# Side-chain swaps in a nanobody directed at a Bacillus YopX domain protein

## The starting design

The starting design was a 125-residue nanobody modelled against a YopX protein domain-containing protein from Bacillus. Nothing was made or assayed, and every structure and binding outcome is computed.

Target: MIKFNYFDEESNRMVSWSELCSNENFEIRAFEDGLFLFDMSRRDECGYEYEMKGTFYLFSGKKDMHNREIYDGHLMHVKGHSVPFIVTLQEGSFMLEAKDNTLSMALSPYQSDEIEIAGDIYQLV

Starting nanobody: QVQLVESGGGSVQAGGSLRLSCAASGTTDDIFAMGWFRQAPGKEREGVAALLLLNDKPYYADSVKGRFTVSLDNAKNTVYLQMNSLKPEDTALYYCAARLWSSSGSSGQEGYKYWGQGTQVTVSA

The two are predicted to dock like this:
Amino acid sequence: MIKFNYFDEESNRMVSWSELCSNENFEIRAFEDGLFLFDMSRRDECGYEYEMKGTFYLFSGKKDMHNREIYDGHLMHVKGHSVPFIVTLQEGSFMLEAKDNTLSMALSPYQSDEIEIAGDIYQLV
Amino acid sequence: QVQLVESGGGSVQAGGSLRLSCAASGTTDDIFAMGWFRQAPGKEREGVAALLLLNDKPYYADSVKGRFTVSLDNAKNTVYLQMNSLKPEDTALYYCAARLWSSSGSSGQEGYKYWGQGTQVTVSA
């Protein structure tokens, strides 16, 4: 299933897929250079439709041991490893990447009881 | 355990450029992100730019996008902030900060546990 969350830089919060779908003021528009989120209840300084400032993070298709959906940008604890990993999307595949560049693993082989969401990278600034 | 030393601040006329440096020492292999923050007199400290060290992915505050560039020199454990098209509004004390892998679960500025002393940037009209 293709779905994503949106990190809104102005409010510093994650807008879930559920809220993206249910809020009548949100419109997702596709352009040649990607997807953009608009808030139809607002206008920019020039009177145009308001383009929100943020980033989409894709659902991996997998859940952790607490039945939480794993997204691009999540930090994961992985059974058998003492260091956390970042979930990244690389060339169409979700990967678990540790701070050591030589330790990079595919997400797909792990069972839910082997992985746990420990945080995220969304609010860096 | 991590020490951060900023340099490169100074005075410049509007439209000019400056390059800030942040040299990291100590247990630098535990650093997961480096951020630049700034504080003008009488204002709250705000995020400017950040770099995720795993993949060199940059993040920028909206007010500096297109003008500032953050980059990494791995050989020197040094993060740079190239500031172009400077405006009087960019006048502030600029801080370098580090976010560690061991700080998992934290979000935003609160995740940055190590801070430099700051370097002054002054942009005259």

Numbering runs sequentially along each chain, not by an antibody scheme. The nanobody lay across target strands and loops. In CDR1, Asp30 formed a salt bridge with target Lys99, and Phe32 rested on target Ile86 and Ile121. From CDR2, Leu54 met target Ile86, Glu97 and Lys99, while Ala50 and Tyr59 met target Leu124. In CDR3, Trp101 covered target Pro84, Phe85, Ala98 and Lys99, and Gly105, Gly108 and Tyr112 hydrogen-bonded to the target backbone. Each variant was compared with the parent sequence, the best design up to that point.

## p.Asp29Gln/p.Asp30Gln/p.Leu54Thr/p.Ser104Met

Here these four swaps were examined, and they diminished predicted binding. The variant could not be placed reliably, so its contacts are unknown. Neutral glutamine could not reproduce Asp30's salt bridge to target Lys99, and threonine offered less nonpolar surface than Leu54; either might have mattered.

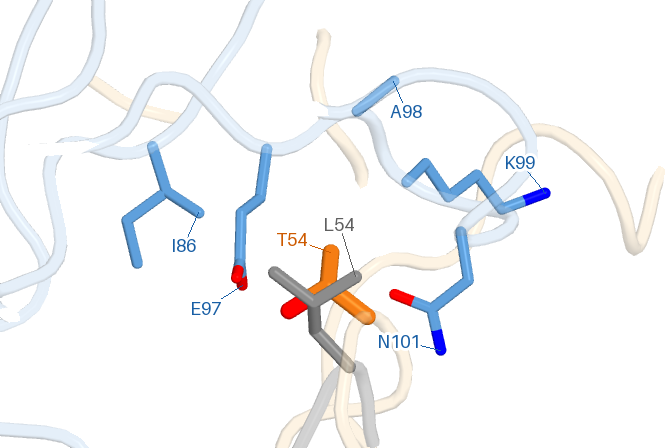
The p.Leu54Thr swap near target Ile86, Glu97 and Lys99, with the old side chain gray, the new one orange and target residues blue. Only one of the repeated predictions is pictured each time, with dashes for its possible hydrogen bonds; the discussion ignores those that don't recur across predictions.

## p.Phe32Val/p.Trp101Val/p.Ser104Arg/p.Ser107Arg

Consider this combination, which greatly worsened predicted binding and left no dependable pose. Valine may have been too small to replace Trp101 over target Pro84 and Phe85, but four simultaneous swaps obscured the cause.

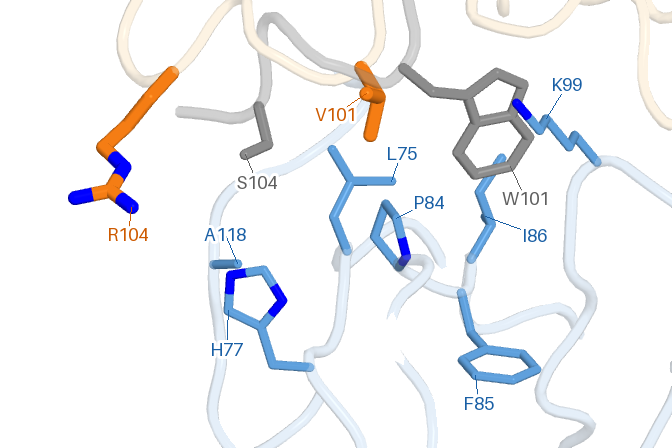
The p.Trp101Val/p.Ser104Arg swaps on the parent's pose, near target Pro84, Phe85 and Ala118.

## p.Ala33Glu/p.Trp101Tyr/p.Ser104Gly/p.Ser107Ala

One would expect this variant to bind far more weakly than the parent sequence. Its placement was uncertain. Glutamate brought charge where Ala33 had grazed target Leu124, and tyrosine brought a hydroxyl to Trp101's largely nonpolar site. Burying either could have been costly.

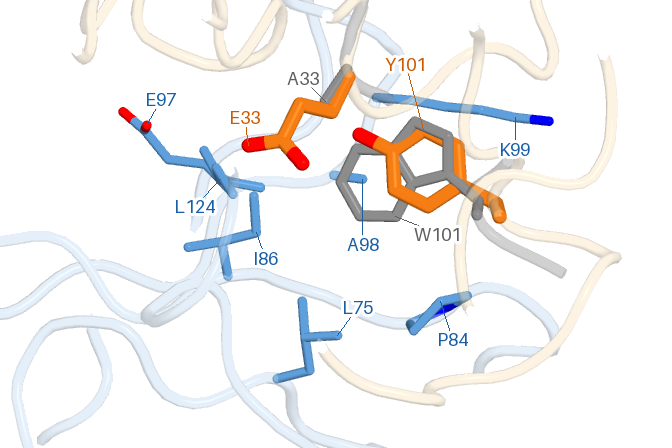
The p.Trp101Tyr/p.Ala33Glu swaps on the parent's pose, near target Pro84, Lys99 and Leu124.

## p.Phe32Trp/p.Arg99Tyr/p.Ser107Asp/p.Tyr112Ile

Built from the parent sequence, this variant was predicted to be much the weaker binder. No clear arrangement emerged. Isoleucine lacked the hydroxyl with which Tyr112 presumably bonded to target Leu124, and tryptophan may have crowded Phe32's site against target Ile86 and Ile121.

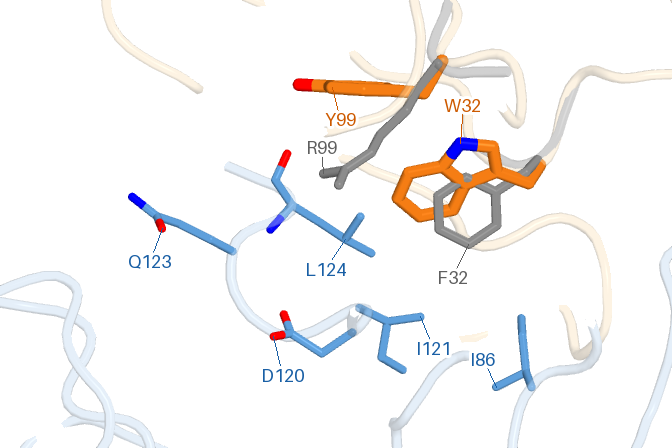
The p.Phe32Trp/p.Arg99Tyr swaps on the parent's pose, near target Ile86, Ile121 and Gln123.

## p.Asp29Glu/p.Tyr112His

As a result of these swaps, predicted affinity decreased, and the pose became doubtful. Asp29 had only brushed target Lys99, and glutamate preserved its charge. The likelier cause was the shorter histidine failing to reach the backbone of target Leu124.

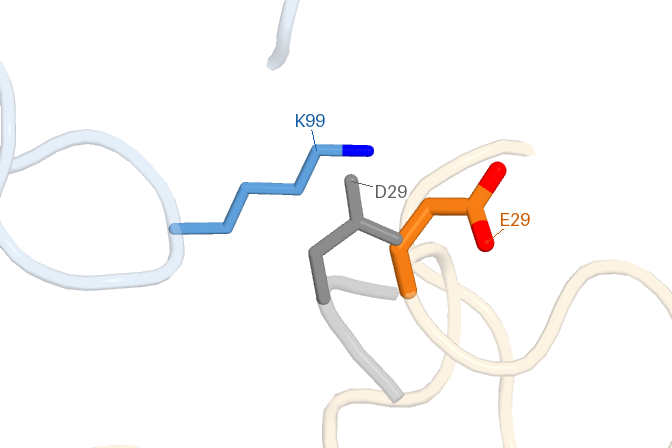
The p.Asp29Glu swap beside target Lys99.

## p.Ala50Tyr/p.Leu52Ile

Following these swaps, the target was expected to be bound far worse, in no well-defined orientation. Ala50 had sat directly against target Leu124, perhaps leaving no room for a ring. The change at Leu52, a marginal contact, was milder but was not tested separately.

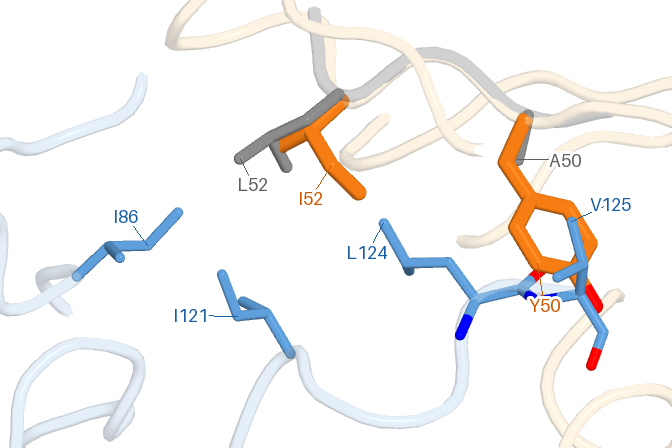
The p.Ala50Tyr/p.Leu52Ile swaps on the parent's pose, near target Ile86, Ile121 and Leu124.

## p.Trp101Glu/p.Ser107Leu

This pair sharply diminished predicted binding, and no trustworthy complex resulted. Although glutamate might have paired with target Lys99, it probably replaced Trp101's broad packing surface poorly. Ser107 had made only faint contacts.

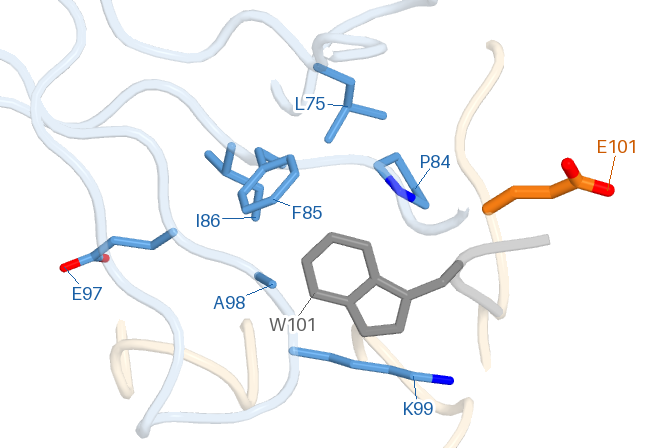
The p.Trp101Glu swap on the parent's pose, near target Pro84, Phe85 and Lys99.

## p.Ser104Arg/p.Ser107Arg

Consider the two arginines on their own, which worsened predicted binding. The serines had scarcely reached target Ala118, Asp120 and Gln123, and without a firm pose the contacts offered no explanation. The decline was smaller than when p.Phe32Val/p.Trp101Val accompanied them, suggesting that the valine pair had added a cost.

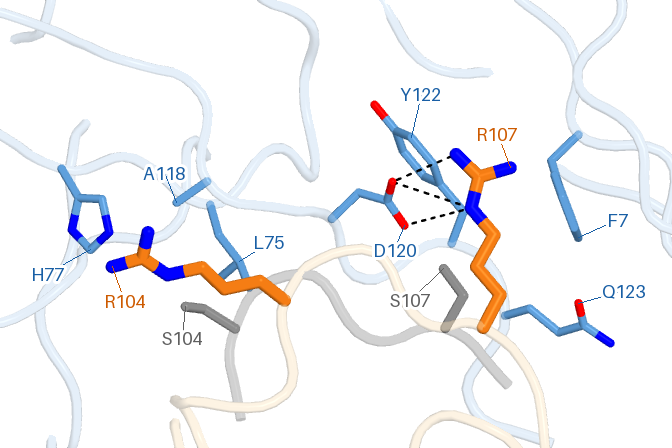
The p.Ser107Arg/p.Ser104Arg swaps near target Ala118, Asp120 and Gln123.

## p.Leu52Val/p.Tyr112Met

One would expect this variant to bind more weakly than the parent sequence. Its position was unresolved. Methionine could not donate Tyr112's hydrogen bond to target Leu124, and valine may have fallen short of the nonpolar residues that Leu52 had skimmed.

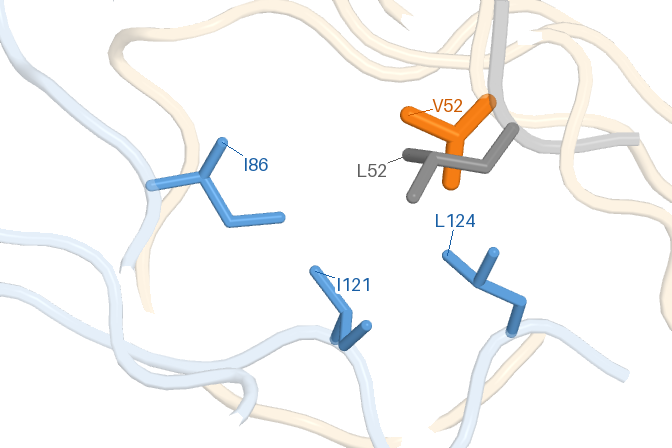
The p.Leu52Val swap near target Ile86, Ile121 and Leu124.

## p.Leu54Tyr/p.Tyr112Lys

This variant was by far the weaker binder in prediction, and its docking was unreliable. Lysine put a flexible, charged chain where Tyr112 had lain against target Leu124. That change could have masked any effect of a ring at binder position 54.

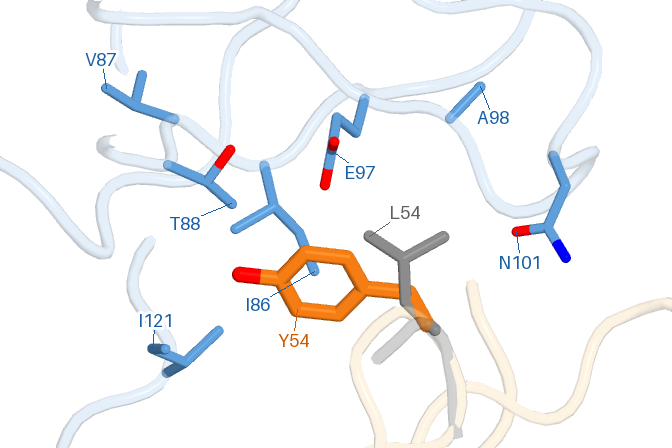
The p.Leu54Tyr swap on the parent's pose, near target Ile86, Glu97 and Ala98.

## p.Gly105Arg/p.Ser106Arg

With these swaps, computed affinity decreased and no convincing pose remained. Ser106 had lacked a stable contact, but Gly105 had bonded backbone to backbone with target Ala118. A bulky side chain may have hindered that close approach.

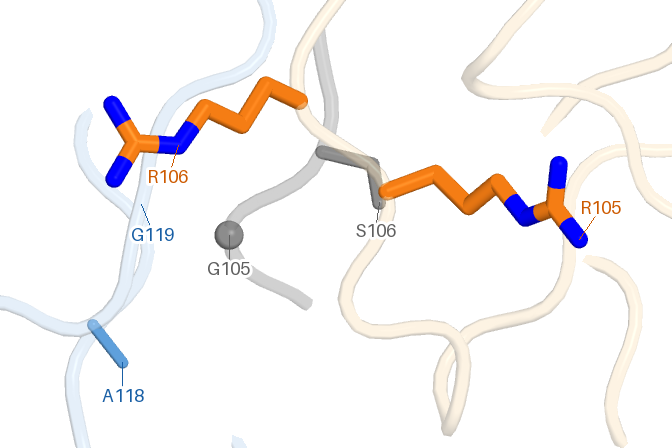
The p.Gly105Arg/p.Ser106Arg swaps on the parent's pose, near target Ala118 and Gly119.

## p.Leu54Phe/p.Arg99Asn/p.Trp101Phe/p.Ser102Thr

Following these swaps, the target was predicted to be bound better, and the variant became the parent sequence. Phe54 retained Leu54's contacts with target Ile86 and Lys99, lost Glu97, and added Leu75, Pro84, Phe85 and Ala98, taking over much of Trp101's former site. Phe101 kept target Pro84 but shifted toward Leu75, His77 and Ala118. Asn99 and Thr102 made only slight contacts.

CDR1 also rearranged. Asp30 lost its salt bridge and Phe32 left target Ile121, while Thr28 and Ile31 gained backbone hydrogen bonds to target Lys99, and Ala33 settled against target Leu124. The two new rings plausibly covered the hydrophobic patch more fully, although no swap was isolated.

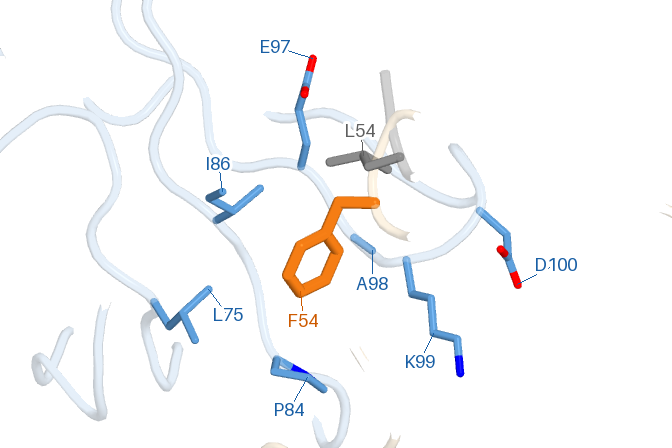
The p.Leu54Phe swap among target Leu75, Pro84, Ile86 and Lys99.

## p.Asp29Gly/p.Ile31Leu/p.Ala33Tyr/p.Ser107Lys

These swaps greatly diminished predicted binding relative to the new parent sequence, leaving the geometry uncertain. Asp29 and Ile31 had held target Lys99 through backbone hydrogen bonds, which depend on loop shape. Glycine may have loosened that loop, and tyrosine may have overfilled Ala33's space beside target Leu124. Ser107's fit against target Gly119 and Asp120 was also at risk.

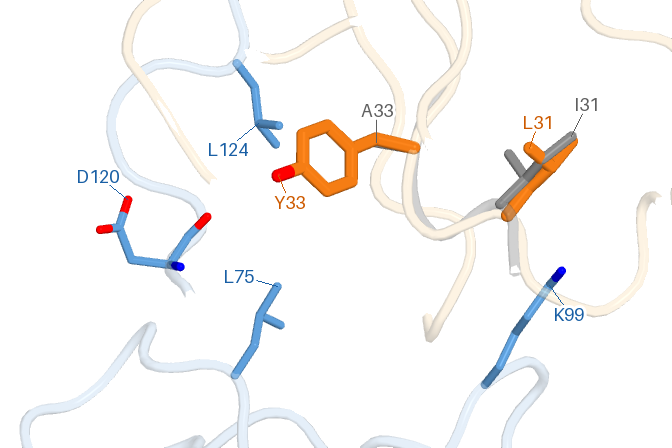
The p.Ala33Tyr/p.Ile31Leu swaps on the parent's pose, near target Lys99 and Leu124.

## p.Phe32Val/p.Gly108Pro

Consider this pair, which improved predicted binding and was carried into the parent sequence. Phe32 had touched target Leu75 and Leu124; the smaller Val32 touched Leu75 and Pro84. Pro108 nestled against target Gln123 and Val125, where glycine had by then made little contact, and may have stiffened CDR3.

Elsewhere, Tyr59 gained a hydrogen bond to the backbone of target Ile121, and framework Lys76 a salt bridge to target Asp100. Three binder contacts lapsed: Ala33 with target Leu124, Leu53 with Asp100, and Phe101 with Leu75. Since p.Phe32Val had also appeared in a much poorer variant, its value probably depended on the accompanying residues.

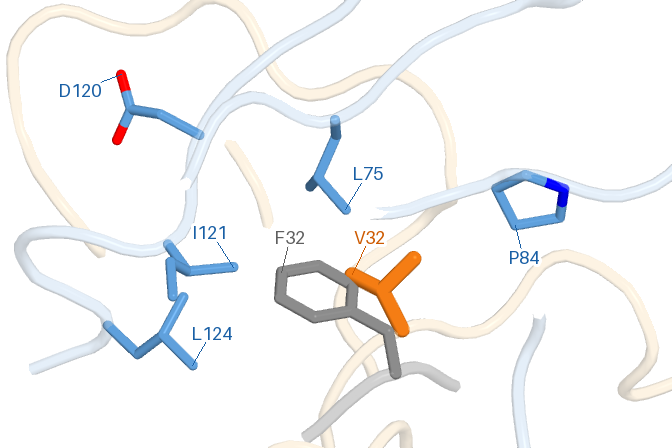
The p.Phe32Val swap near target Leu75, Pro84 and Leu124.

## p.Asp29Asn/p.Val32Glu/p.Ala33Thr/p.Leu53Ile

One would expect this variant to bind far more weakly than the updated parent sequence. It could not be positioned with confidence. Glutamate introduced charge where Val32 had met target Leu75 and Pro84, a likely penalty, though the swaps at Asp29 and Leu53 could also have disturbed the hold on target Lys99.

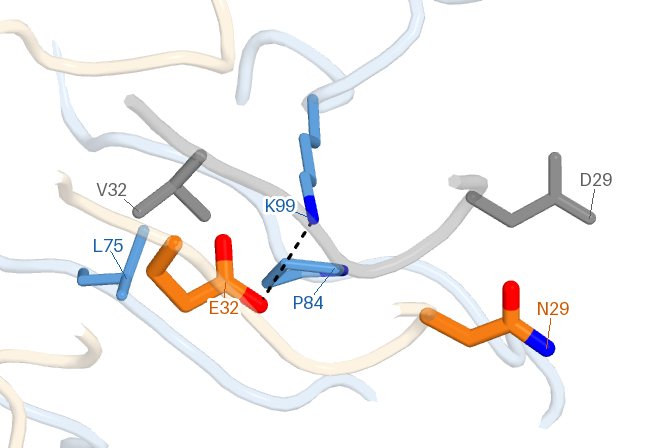
The p.Val32Glu/p.Asp29Asn swaps on the parent's pose, near target Leu75, Pro84 and Lys99.

## p.Leu53Gly/p.Phe54Leu

This variant was predicted to be much the weaker binder, with no settled pose. Glycine removed the side chain that had leaned on target Lys99, and leucine probably could not match Phe54's reach from target Leu75 to Lys99. The two effects could not be separated.

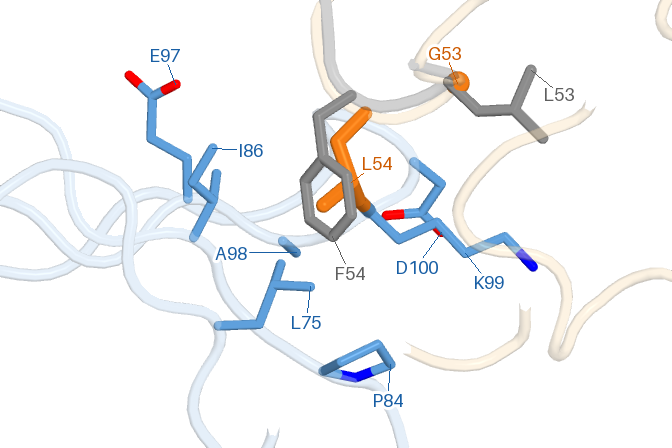
The p.Phe54Leu/p.Leu53Gly swaps on the parent's pose, near target Leu75, Ile86 and Lys99.

## The final design and the target's preferences

The best design carried p.Phe32Val/p.Leu54Phe/p.Arg99Asn/p.Trp101Phe/p.Ser102Thr/p.Gly108Pro. It was predicted to bind far better than the start, although its modelled interface was only moderately certain.

Final nanobody: QVQLVESGGGSVQAGGSLRLSCAASGTTDDIVAMGWFRQAPGKEREGVAALLLFNDKPYYADSVKGRFTVSLDNAKNTVYLQMNSLKPEDTALYYCAANLFTSSGSSPQEGYKYWGQGTQVTVSA

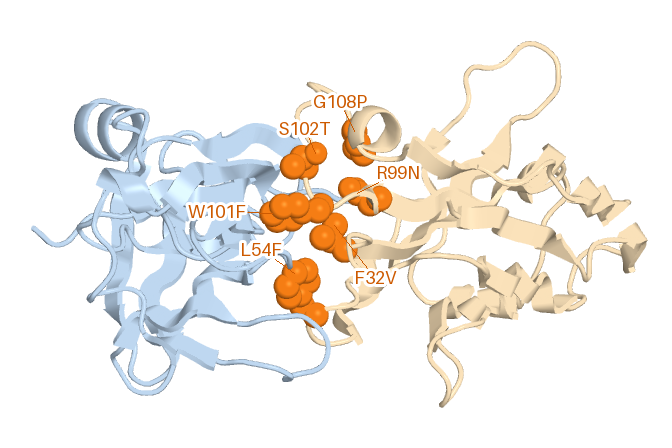
The final complex, with the target pale blue, the nanobody pale orange and side chains differing from the start as orange spheres.

The predictions favored nonpolar coverage of the target patch around Leu75, Pro84, Phe85 and Ile86, with binder Phe54 at its center, Phe101 extending toward target His77, and compact Val32 alongside. Target Lys99 was held by backbone hydrogen bonds from binder Thr28, Asp29 and Ile31 and by packing from Leu53, while binder Lys76 paired with target Asp100. Near the target's C-terminus, the preferred arrangement used binder Leu52 and Pro108 for packing and Tyr59 and Tyr112 for hydrogen bonds to the target backbone.

The predictions disfavored variants with glutamate at binder positions 32, 33 or 101, tyrosine at 33 or 50, arginines within 104–107, or any tested replacement of Tyr112. Because every variant combined swaps, these preferences are inferences about individual positions.